# Mutating a minibinder against a Ktedonobacter ester cyclase

The target was an ester cyclase from Ktedonobacter, or possibly one domain of it: MTTELARGDKDIARQFYERAWNDADESVVDELLAEDFYNHELPDDNGQPHRERYKQAIRDTFTAFPDWKIDVYKIGDEGENVLMRYRCWGTHTGPGMGEPTGKRIEMEGATTVRVANGKIHEFWKRDNSSEAWKKLRSE

The starting binder was an 87-residue miniprotein: SLENFSEEEKEEMREFFKKNKEKLKKAKELFLKSGKPKLTKKEMFDVIDEVFDLDEMWDYLEFHFKHFPGRFGLSEEFFEVFDALSN

Backbone model:
């Protein structure tokens, strides 16, 4: 009998974050986000599927910050929920978000995701990105 | 209820509640204004974001997952335990 290596929920969540935000790998959205993926932090509903909005965020970020990186430095779980603490950073050398400023930004966040049947279904986060973006715009 | 926690767990909870008493009182006030027995996860994050900075929010989430597993969110039960152990 052949036994396939089972993925743990923490491995799925970590792999998603690292491939999306270190490798700019949009295909991870199709692979690891469920069709019903819902991001609770989106401020409005423009009718676009949340998976597509996630891909756009990846593209926009790496367009403005070609050197973008993420570090998931704490991870835990309870039931279907995976909690992650991360730090990310980049230098604004690309087009997008205005003329390139050359400024480095760094931000931190905490996120939880719900993982079921090998897919991420829900996403919650809090981060200090507003402060980072304010610094970018302030000259 | 308190009978679901060991004496060691209660002491850890008292320590967290003492450290964060005024901020959790503010969170309780915001919770009570909602008029709901339990907040949605988004509503919970909005309340916690108002009273805690990012590092404190992480500490709260770790505390919550440890002591209130399967009950992700602010609720009447959470604040009943807070009231009982924060004095």
């Amino acid at each position: 009998m052949t036994t396939e290596l089972a993925r743990g929920d923490k491995d799925i969540a970590r792999q998603f974050y690292e491939r999306a935000w270190n490798d700019a790998d949009e295909s991870v959205v199709d692979e690891l986000l469920a069709e019903d993926f819902y991001n609770h932090e989106l401020p409005d509903d423009n009718g676009q599927p949340h998976r597509e909005r996630y891909k756009q965020a990846i593209r926009d970020t790496f367009t403005a910050f070609p050197d973008w990186k993420i570090d998931v430095y704490k991870i835990g779980d309870e039931g279907e929920n995976v909690l992650m603490r991360y730090r990310c950073w980049g230098t604004h050398t690309g087009p997008g978000m205005g003329e390139p400023t050359g400024k480095r930004i760094e931000m931190e966040g905490a996120t939880t995701v719900r993982v079921a049947n090998g897919k991420i279904h829900e996403f919650w986060k809090r981060d200090n990105s507003s402060e980072a973006w304010k610094k970018l715009r302030s000259e | 209820s308190l009978e679901n926690f060991s004496e060691e767990e209660k002491e850890e909870m008292r320590e967290f509640f003492k450290k964060n008493k005024e901020k959790l009182k503010k969170a309780k006030e915001l919770f009570l204004k909602s008029g709901k027995p339990k907040l949605t996860k988004k509503e919970m994050f909005d309340v916690i974001d108002e009273v805690f900075d990012l590092d404190e929010m992480w500490d709260y989430l770790e505390f919550h997952f440890k002591h209130f597993p399967g009950r992700f969110g602010l609720s009447e039960e959470f604040f009943e335990v807070f009231d009982a152990l924060s004095n």

The site lay mainly on the target's β-strands. It offered hydrophobic surface at Leu83 and Trp124, among charged residues that included Lys74, Glu78, Arg85, Glu108 and Arg126. The binder's second helix lay against Trp124 and Arg126, while its third ran across Arg85 and Leu83 toward Glu78.

All structures and binding outcomes here were computed from models of the complex, not measured. Each variant was compared with the parent sequence, meaning the best design up to that point.

## Variant 1: F65Y/F72I

The binder's Phe65, on helix 3, rested against the target's Glu78, Leu83 and Thr112, while Phe72, in a loop, had no lasting target contact. The prediction for F65Y/F72I was essentially unchanged binding, so the parent sequence stayed.

Tyr65 kept only the Glu78 contact, and Ile72 remained off the target. The contacts did not explain why losing that packing cost so little.

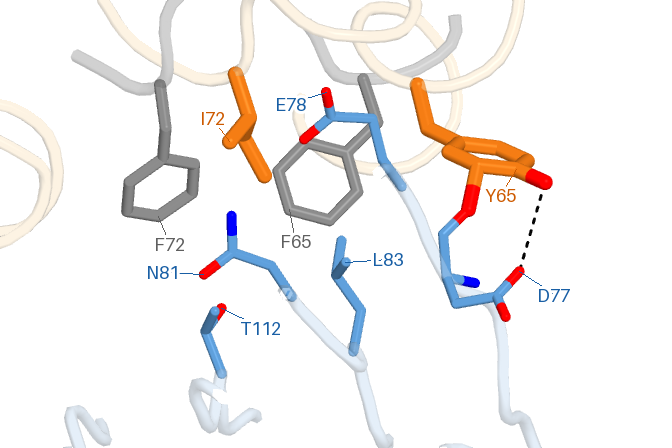
F65Y/F72I near the target's Glu78, Leu83 and Thr112, with old side chains gray, new ones orange and target residues blue. Here and below, any dashes link polar atoms that lie close in one sampled model; the text follows the consensus of the predictions, so the two can differ.

## Variant 2: L54A/M57L

On binder helix 3, Leu54 lay against the target's Glu108 and Met57 against Arg126. L54A/M57L appeared to impair predicted binding and was dropped.

The variant could not be placed on the target with confidence. Alanine removes most of leucine's packing surface, a plausible cause, though this pair alone could not separate the two mutations.

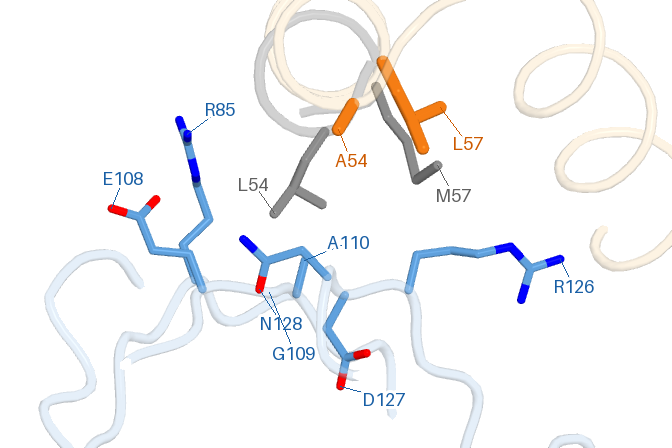
L54A/M57L with the target's Glu108, Arg126 and Asp127.

## Variant 3: K41L/D49N

On binder helix 2, Lys41 leaned on the target's Trp124 and Asp49 on Arg126. With K41L/D49N, the computed outcome was no real change in binding, and the parent sequence was kept.

Leu41 packed against the target's Asn81 and Thr112 instead, and Asn49 hydrogen-bonded to Arg126. Neither charge seemed essential, perhaps because neutral side chains found substitute contacts.

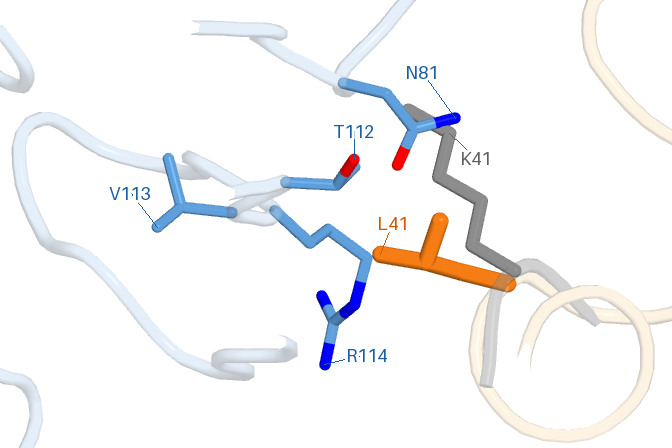
K41L near the target's Asn81 and Thr112, with the old binder laid onto the new pose.

## Variant 4: M57L/W58F

The binder's Met57 touched the target's Arg126, and its neighbor Trp58 covered Lys74, Leu83, Met84 and Arg85. The expected effect of M57L/W58F on affinity was beneficial, and this became the parent sequence.

Leu57 still met Arg126, while Phe58 settled on Arg85 and Ala110. The binder's Asp49 gained a salt bridge to Arg126, and its Lys42 no longer sat near that like charge. Smaller or less flexible side chains may have seated the helix better. Since Leu57 was acceptable here, L54A became the likelier culprit in variant 2.

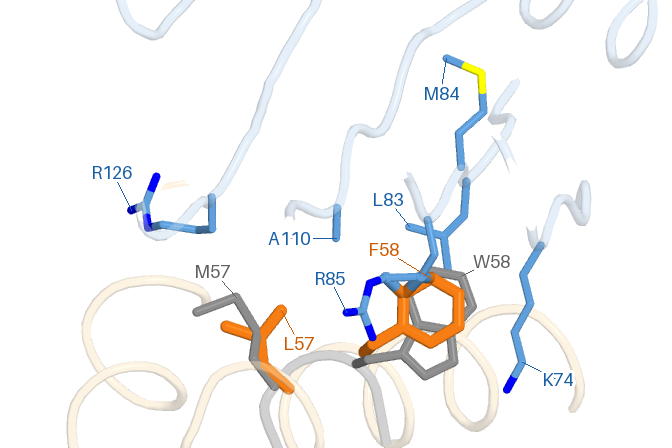
M57L/W58F with the target's Leu83, Arg85, Ala110 and Arg126.

## Variant 5: K42S/F45L

The binder's Lys42 now had no persistent contact, while Phe45, a turn along helix 2, lay on the target's Trp124 and Arg126. The prediction for K42S/F45L was much stronger binding, and both mutations were carried forward.

Ser42 hydrogen-bonded to Trp124 and formed a backbone hydrogen bond with Arg126, while Leu45 kept both packing partners. On binder helix 3, Asp59 gained a salt bridge to the target's Lys74 and Lys66 reached Glu78, although the Asp49 bridge was lost. Trimming both side chains probably let helix 2 settle against the strand, where hydrogen bonds demand close, well-aligned partners.

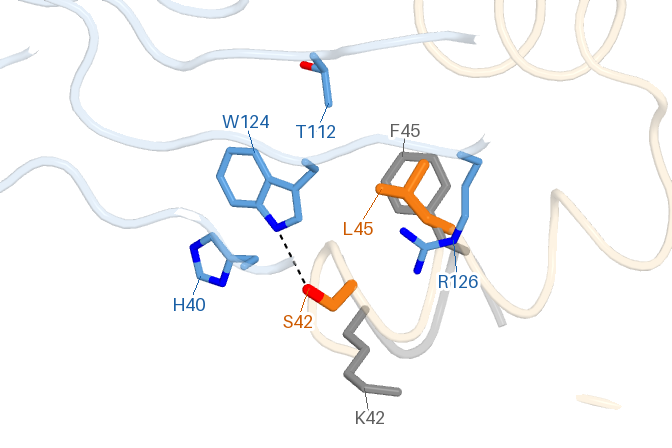
K42S/F45L with the target's Trp124 and Arg126.

## Variant 6: L45W/D55E

The binder's Leu45 sat on the target's Trp124 and Arg126, and Asp55 formed a salt bridge with Arg85. L45W/D55E appeared to weaken predicted binding severely and was discarded.

Glu55 preserved the bridge, and Trp45 spread onto the target's Ala110, Thr112 and Lys125. However, the backbone hydrogen bond between binder Ser42 and Arg126 disappeared, as did the Asp59 and Lys66 contacts. The bulky indole may have propped the helix away: touching more residues need not mean fitting better.

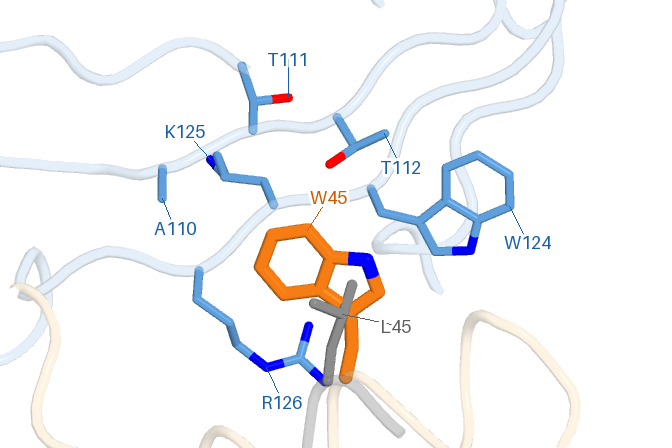
L45W with the target's Ala110, Thr112, Trp124 and Arg126.

## Variant 7: L54F/D55N/F58L

On binder helix 3, Leu54 now contacted the target's Glu108, Arg126 and Asp127, Asp55 paired with Arg85, and Phe58 covered Lys74, Ile75 and Leu83 through Arg85. With L54F/D55N/F58L, the computed outcome was a steep decline in binding, so the parent sequence stood.

The binder shifted on the target. Phe54 left Arg126, neutral Asn55 lost the salt bridge, Leu58 slid toward Gly109 and Ala110, and Ser42 lost its backbone hydrogen bond. Any of the three mutations could have unseated the helix.

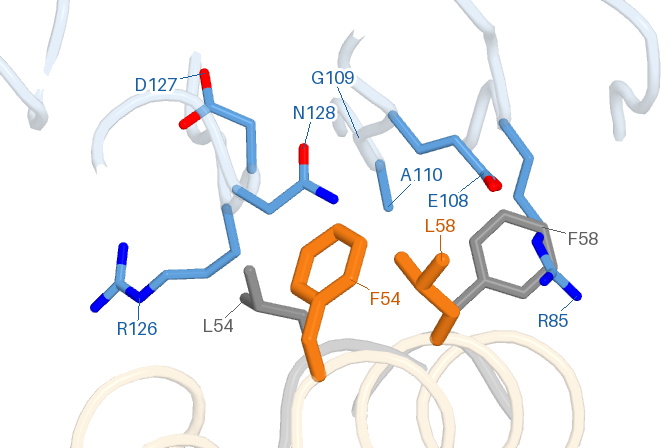
L54F and F58L near the target's Arg85, Glu108 and Ala110, with the old binder laid onto the new pose.

## Variant 8: K41R/L45I/E62Q

The binder's Lys41 hydrogen-bonded to the target's Asn81 and leaned on Trp124, Leu45 lay on Trp124 and Arg126, and Glu62 only grazed Gly76, Glu78 and Leu83. Little effect on affinity was expected from K41R/L45I/E62Q, and it was not adopted.

Arg41 and Ile45 reproduced the old contacts, and Gln62 packed against Glu78. Isoleucine matches leucine in size and hydrophobicity, which probably preserved the fit.

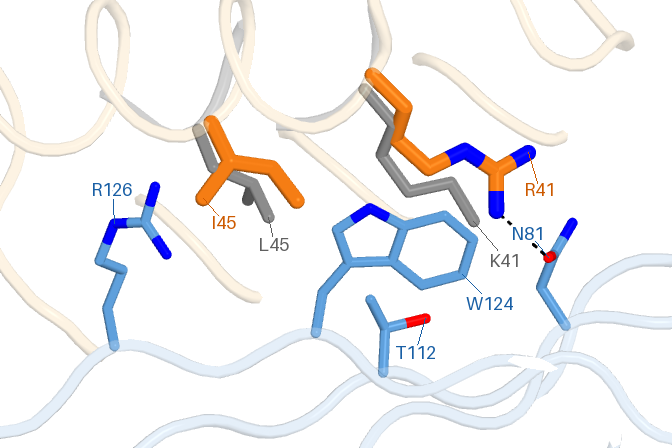
K41R and L45I with the target's Asn81, Trp124 and Arg126.

## Variant 9: D49W/D59E

The binder's Asp49 rested against the target's Arg126, and Asp59 was salt-bridged to Lys74. The prediction for D49W/D59E was weaker binding, leaving the parent sequence in place.

Trp49 still touched Arg126, but the binder's Leu54 lost that contact, and Glu59 no longer held Lys74. Crowding around the arginine or the missing bridge could explain the decline. Even one extra methylene can misplace a carboxylate.

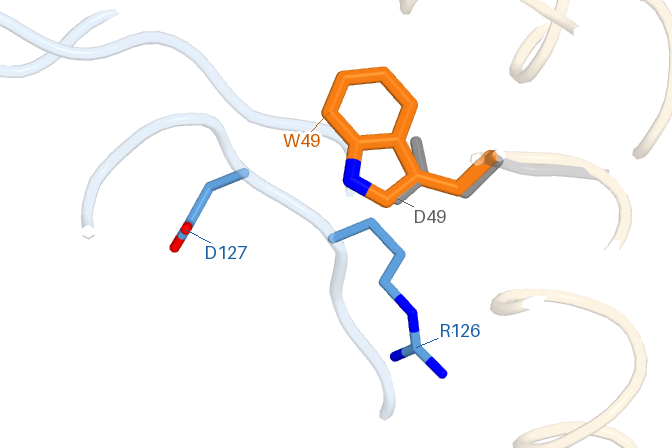
D49W with the target's Arg126 and Asp127.

## Variant 10: K41M/F65L

The binder's Lys41 contacted the target's Asn81 and Trp124, while Phe65 lay across Glu78, Asn81 and Leu83. K41M/F65L appeared to reduce predicted binding and was set aside.

Met41 packed on Thr112 and Trp124 without the Asn81 hydrogen bond. Leu65 also lost Asn81, and the binder's Lys66 left Glu78. Leucine may have covered this patch less well than a flat ring, though its effect was not isolated.

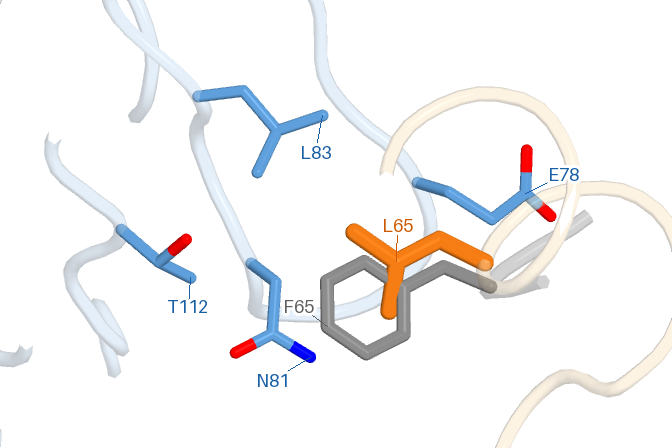
F65L with the target's Glu78, Asn81 and Leu83.

## Variant 11: L45F/S86A

The binder's Leu45 packed against the target's Trp124 and Arg126, whereas Ser86, on helix 4, had no regular target contact. With L45F/S86A, the computed outcome was a large drop in binding, and the variant was dropped.

Ala86 stayed off the target, pointing to position 45. Phe45 touched the same residues as leucine, yet the Ser42 backbone hydrogen bond and the Asp59 and Lys66 contacts vanished, just as with tryptophan. This suggested that the smaller side chain at 45 had mattered in variant 5.

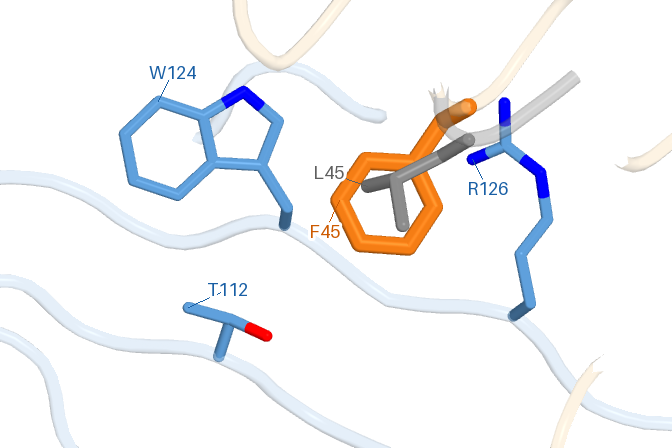
L45F with the target's Thr112, Trp124 and Arg126.

## Variant 12: K41I/L45H/L61F

The binder's Lys41 and Leu45 shared the target's Trp124, also reaching Asn81 and Arg126 respectively, while Leu61 on helix 3 met Leu83. The expected effect of K41I/L45H/L61F on affinity was strongly detrimental, and it was not kept.

Ile41 stayed on Trp124 and Phe61 on Leu83. His45 hydrogen-bonded to the target's Thr112 but left Arg126. The binder's Ser42 lost its hydrogen bonds, and Asp46 its salt bridge to Arg126. A ring at 45 was again the suspect, its new polar contact apparently poor compensation.

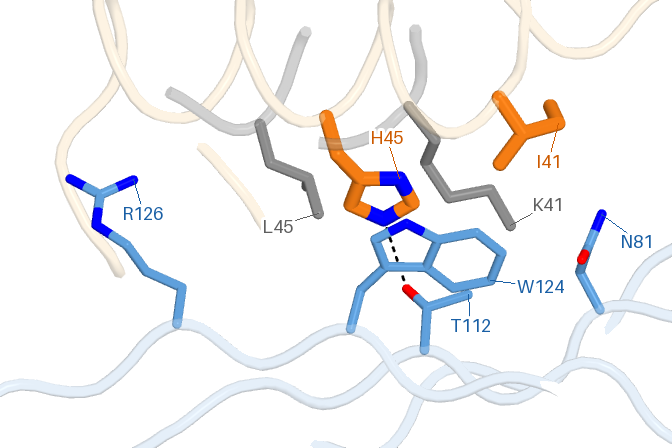
K41I and L45H with the target's Asn81, Thr112, Trp124 and Arg126.

## Variant 13: K41E/L54P/F58L

The binder's Lys41 touched the target's Asn81 and Trp124, Leu54 lay among Glu108, Arg126 and Asp127, and Phe58 covered the patch around Met84. The prediction for K41E/L54P/F58L was far weaker binding, so the parent sequence remained.

No reliable bound arrangement emerged. Proline cannot donate a backbone hydrogen bond and may have distorted helix 3, but the charge reversal and the lost ring could also have contributed.

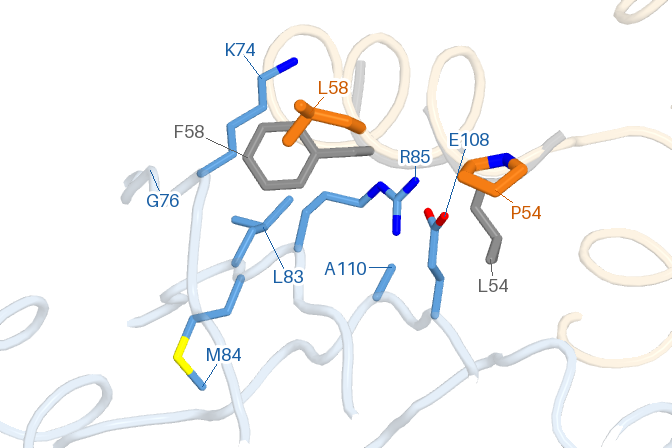
L54P and F58L near the target's Leu83, Arg85 and Glu108, with the variant laid onto the earlier design's pose.

## Variant 14: L54I/L57R

The binder's Leu54 and Leu57 both pressed on the target's Arg126, with Leu54 also reaching Glu108 and Asp127. L54I/L57R appeared to impair predicted binding greatly and was discarded.

The model left the binder's position uncertain. Arg57 would have put a positive charge beside Arg126, and β-branched isoleucine may have fitted poorly at 54.

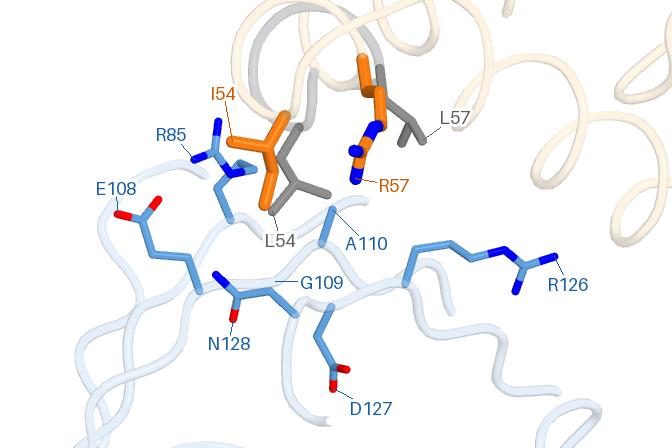
L54I/L57R with the target's Glu108, Arg126 and Asp127.

## Variant 15: L45G/D59E/F65N

The binder's Leu45 lay on the target's Trp124 and Arg126, Asp59 paired with Lys74, and Phe65 spanned Glu78, Asn81 and Leu83. With L45G/D59E/F65N, the computed outcome was a sharp decline in binding, and the parent sequence was retained.

Gly45 scarcely reached its partners, Glu59 again missed Lys74, and Asn65 kept only Asn81. Ser42 lost its hydrogen bonds too. Hydrophobic packing had been stripped from both helices, and glycine probably loosened helix 2 as well.

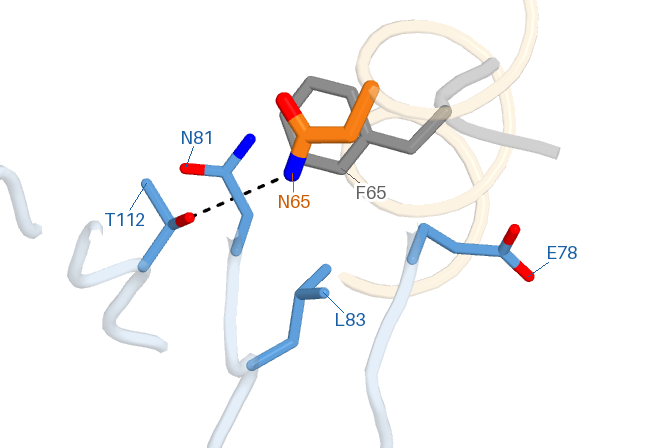
F65N with the target's Glu78, Asn81 and Leu83.

## Variant 16: K41L/F58W/F65Y

The binder's Lys41 met the target's Asn81 and Trp124, while Phe58 and Phe65 flanked Leu83, reaching Arg85 and Glu78 respectively. The expected effect of K41L/F58W/F65Y on affinity was detrimental, and it was not adopted.

Leu41 kept only Trp124, Trp58 touched the same residues as phenylalanine, and Tyr65 added Thr112. The binder's Asp59 lost its bridge to Lys74. K41L and F65Y had each appeared in neutral variants, so suspicion fell on the larger ring at 58, consistent with variant 4.

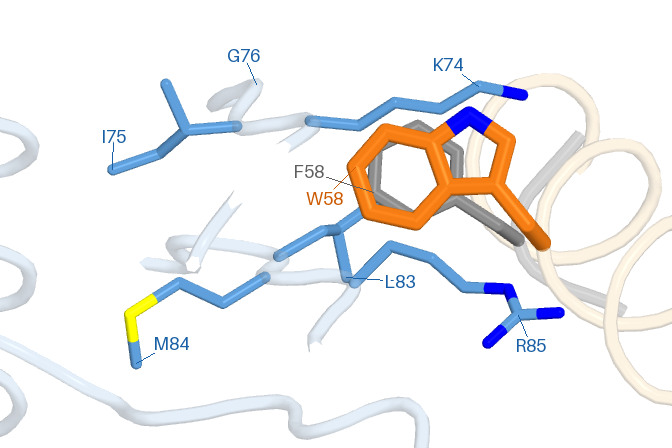
F58W with the target's Lys74, Leu83, Met84 and Arg85.

## Variant 17: L45F/E62Y

The binder's Leu45 sat on the target's Trp124 and Arg126, and Glu62 brushed Gly76, Glu78 and Leu83. The prediction for L45F/E62Y was much weaker binding, so the parent sequence stood.

Phe45 added Thr112 and Tyr62 packed on Gly76, but the backbone hydrogen bond between binder Ser42 and Arg126 broke again. The resemblance to variant 11 implicated Phe45 and left the effect of Tyr62 unknown.

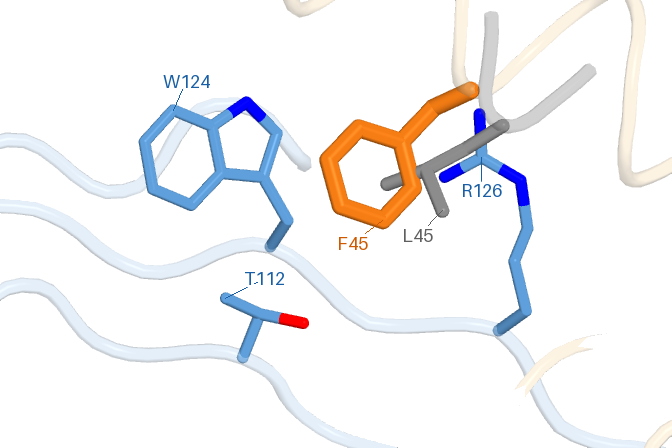
L45F beside the target's Thr112, Trp124 and Arg126.

## Variant 18: K41I/D49N/E62Q

The binder's Lys41 contacted the target's Asn81 and Trp124, Asp49 rested on Arg126, and Glu62 lay loosely near Glu78. K41I/D49N/E62Q appeared to improve predicted binding and became the parent sequence.

Ile41 kept Trp124 without the Asn81 hydrogen bond, Asn49 stayed on Arg126, and Gln62 still made only glancing contact. The binder's Phe65 gained Thr112, and its loop residue Arg71 formed a salt bridge with the target's Glu122, albeit near the like-charged Arg114. Removing a negative charge near the target's Asp77 and Glu78 may have helped. However, each mutation had already appeared in a variant that brought no gain, so none could be credited alone.

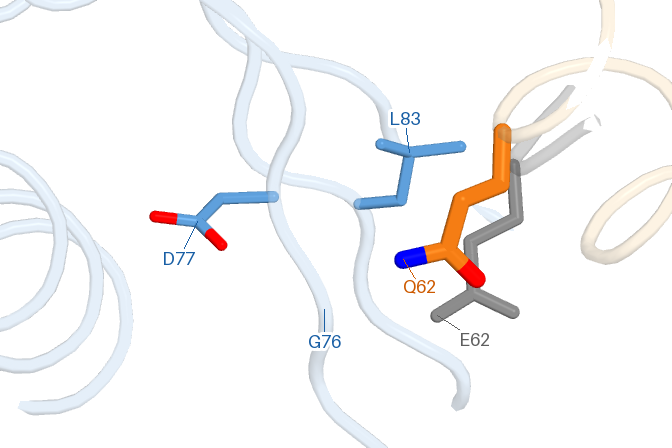
E62Q with the target's Gly76, Asp77 and Leu83.

## The final design

Variant 18 was the best overall and was predicted to bind far better than the start, with a confidently modeled interface. It carried K41I/K42S/F45L/D49N/M57L/W58F/E62Q.

Its sequence was: SLENFSEEEKEEMREFFKKNKEKLKKAKELFLKSGKPKLTISEMLDVINEVFDLDELFDYLQFHFKHFPGRFGLSEEFFEVFDALSN

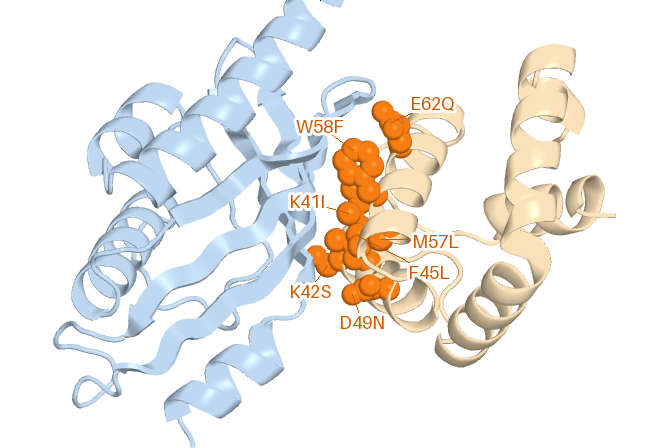
The final complex, with the target pale blue, the binder pale orange and side chains that differ from the start as orange spheres.

## What this target wants from a binder

Against the target's Trp124 and Arg126, the predictions favored serine at binder position 42 and a medium aliphatic side chain at 45, either leucine or apparently isoleucine. Every variant that put a ring or glycine at 45 lost the backbone hydrogen bond between Ser42 and Arg126 and fared much worse. Arg126 was further enclosed by the binder's Asp46, Asn49, Leu54 and Leu57. Every replacement of Leu54 accompanied a predicted decline, though none was tested alone.

Around the target's Leu83, the predictions favored phenylalanine at binder position 58, leucine at 61 and an aromatic ring at 65. Asp55 and Asp59 supplied salt bridges to the target's Arg85 and Lys74, and glutamate at 59 did not keep its bridge. Positions 41, 49 and 62 were more forgiving, and the best design had neutral side chains at all three.

The predictions argued against excess bulk at 45 and 58, glycine or proline in the contact helices, and positive charge facing Arg126. Overall, they favored side chains just large enough to pack while leaving nearby hydrogen bonds and salt bridges intact.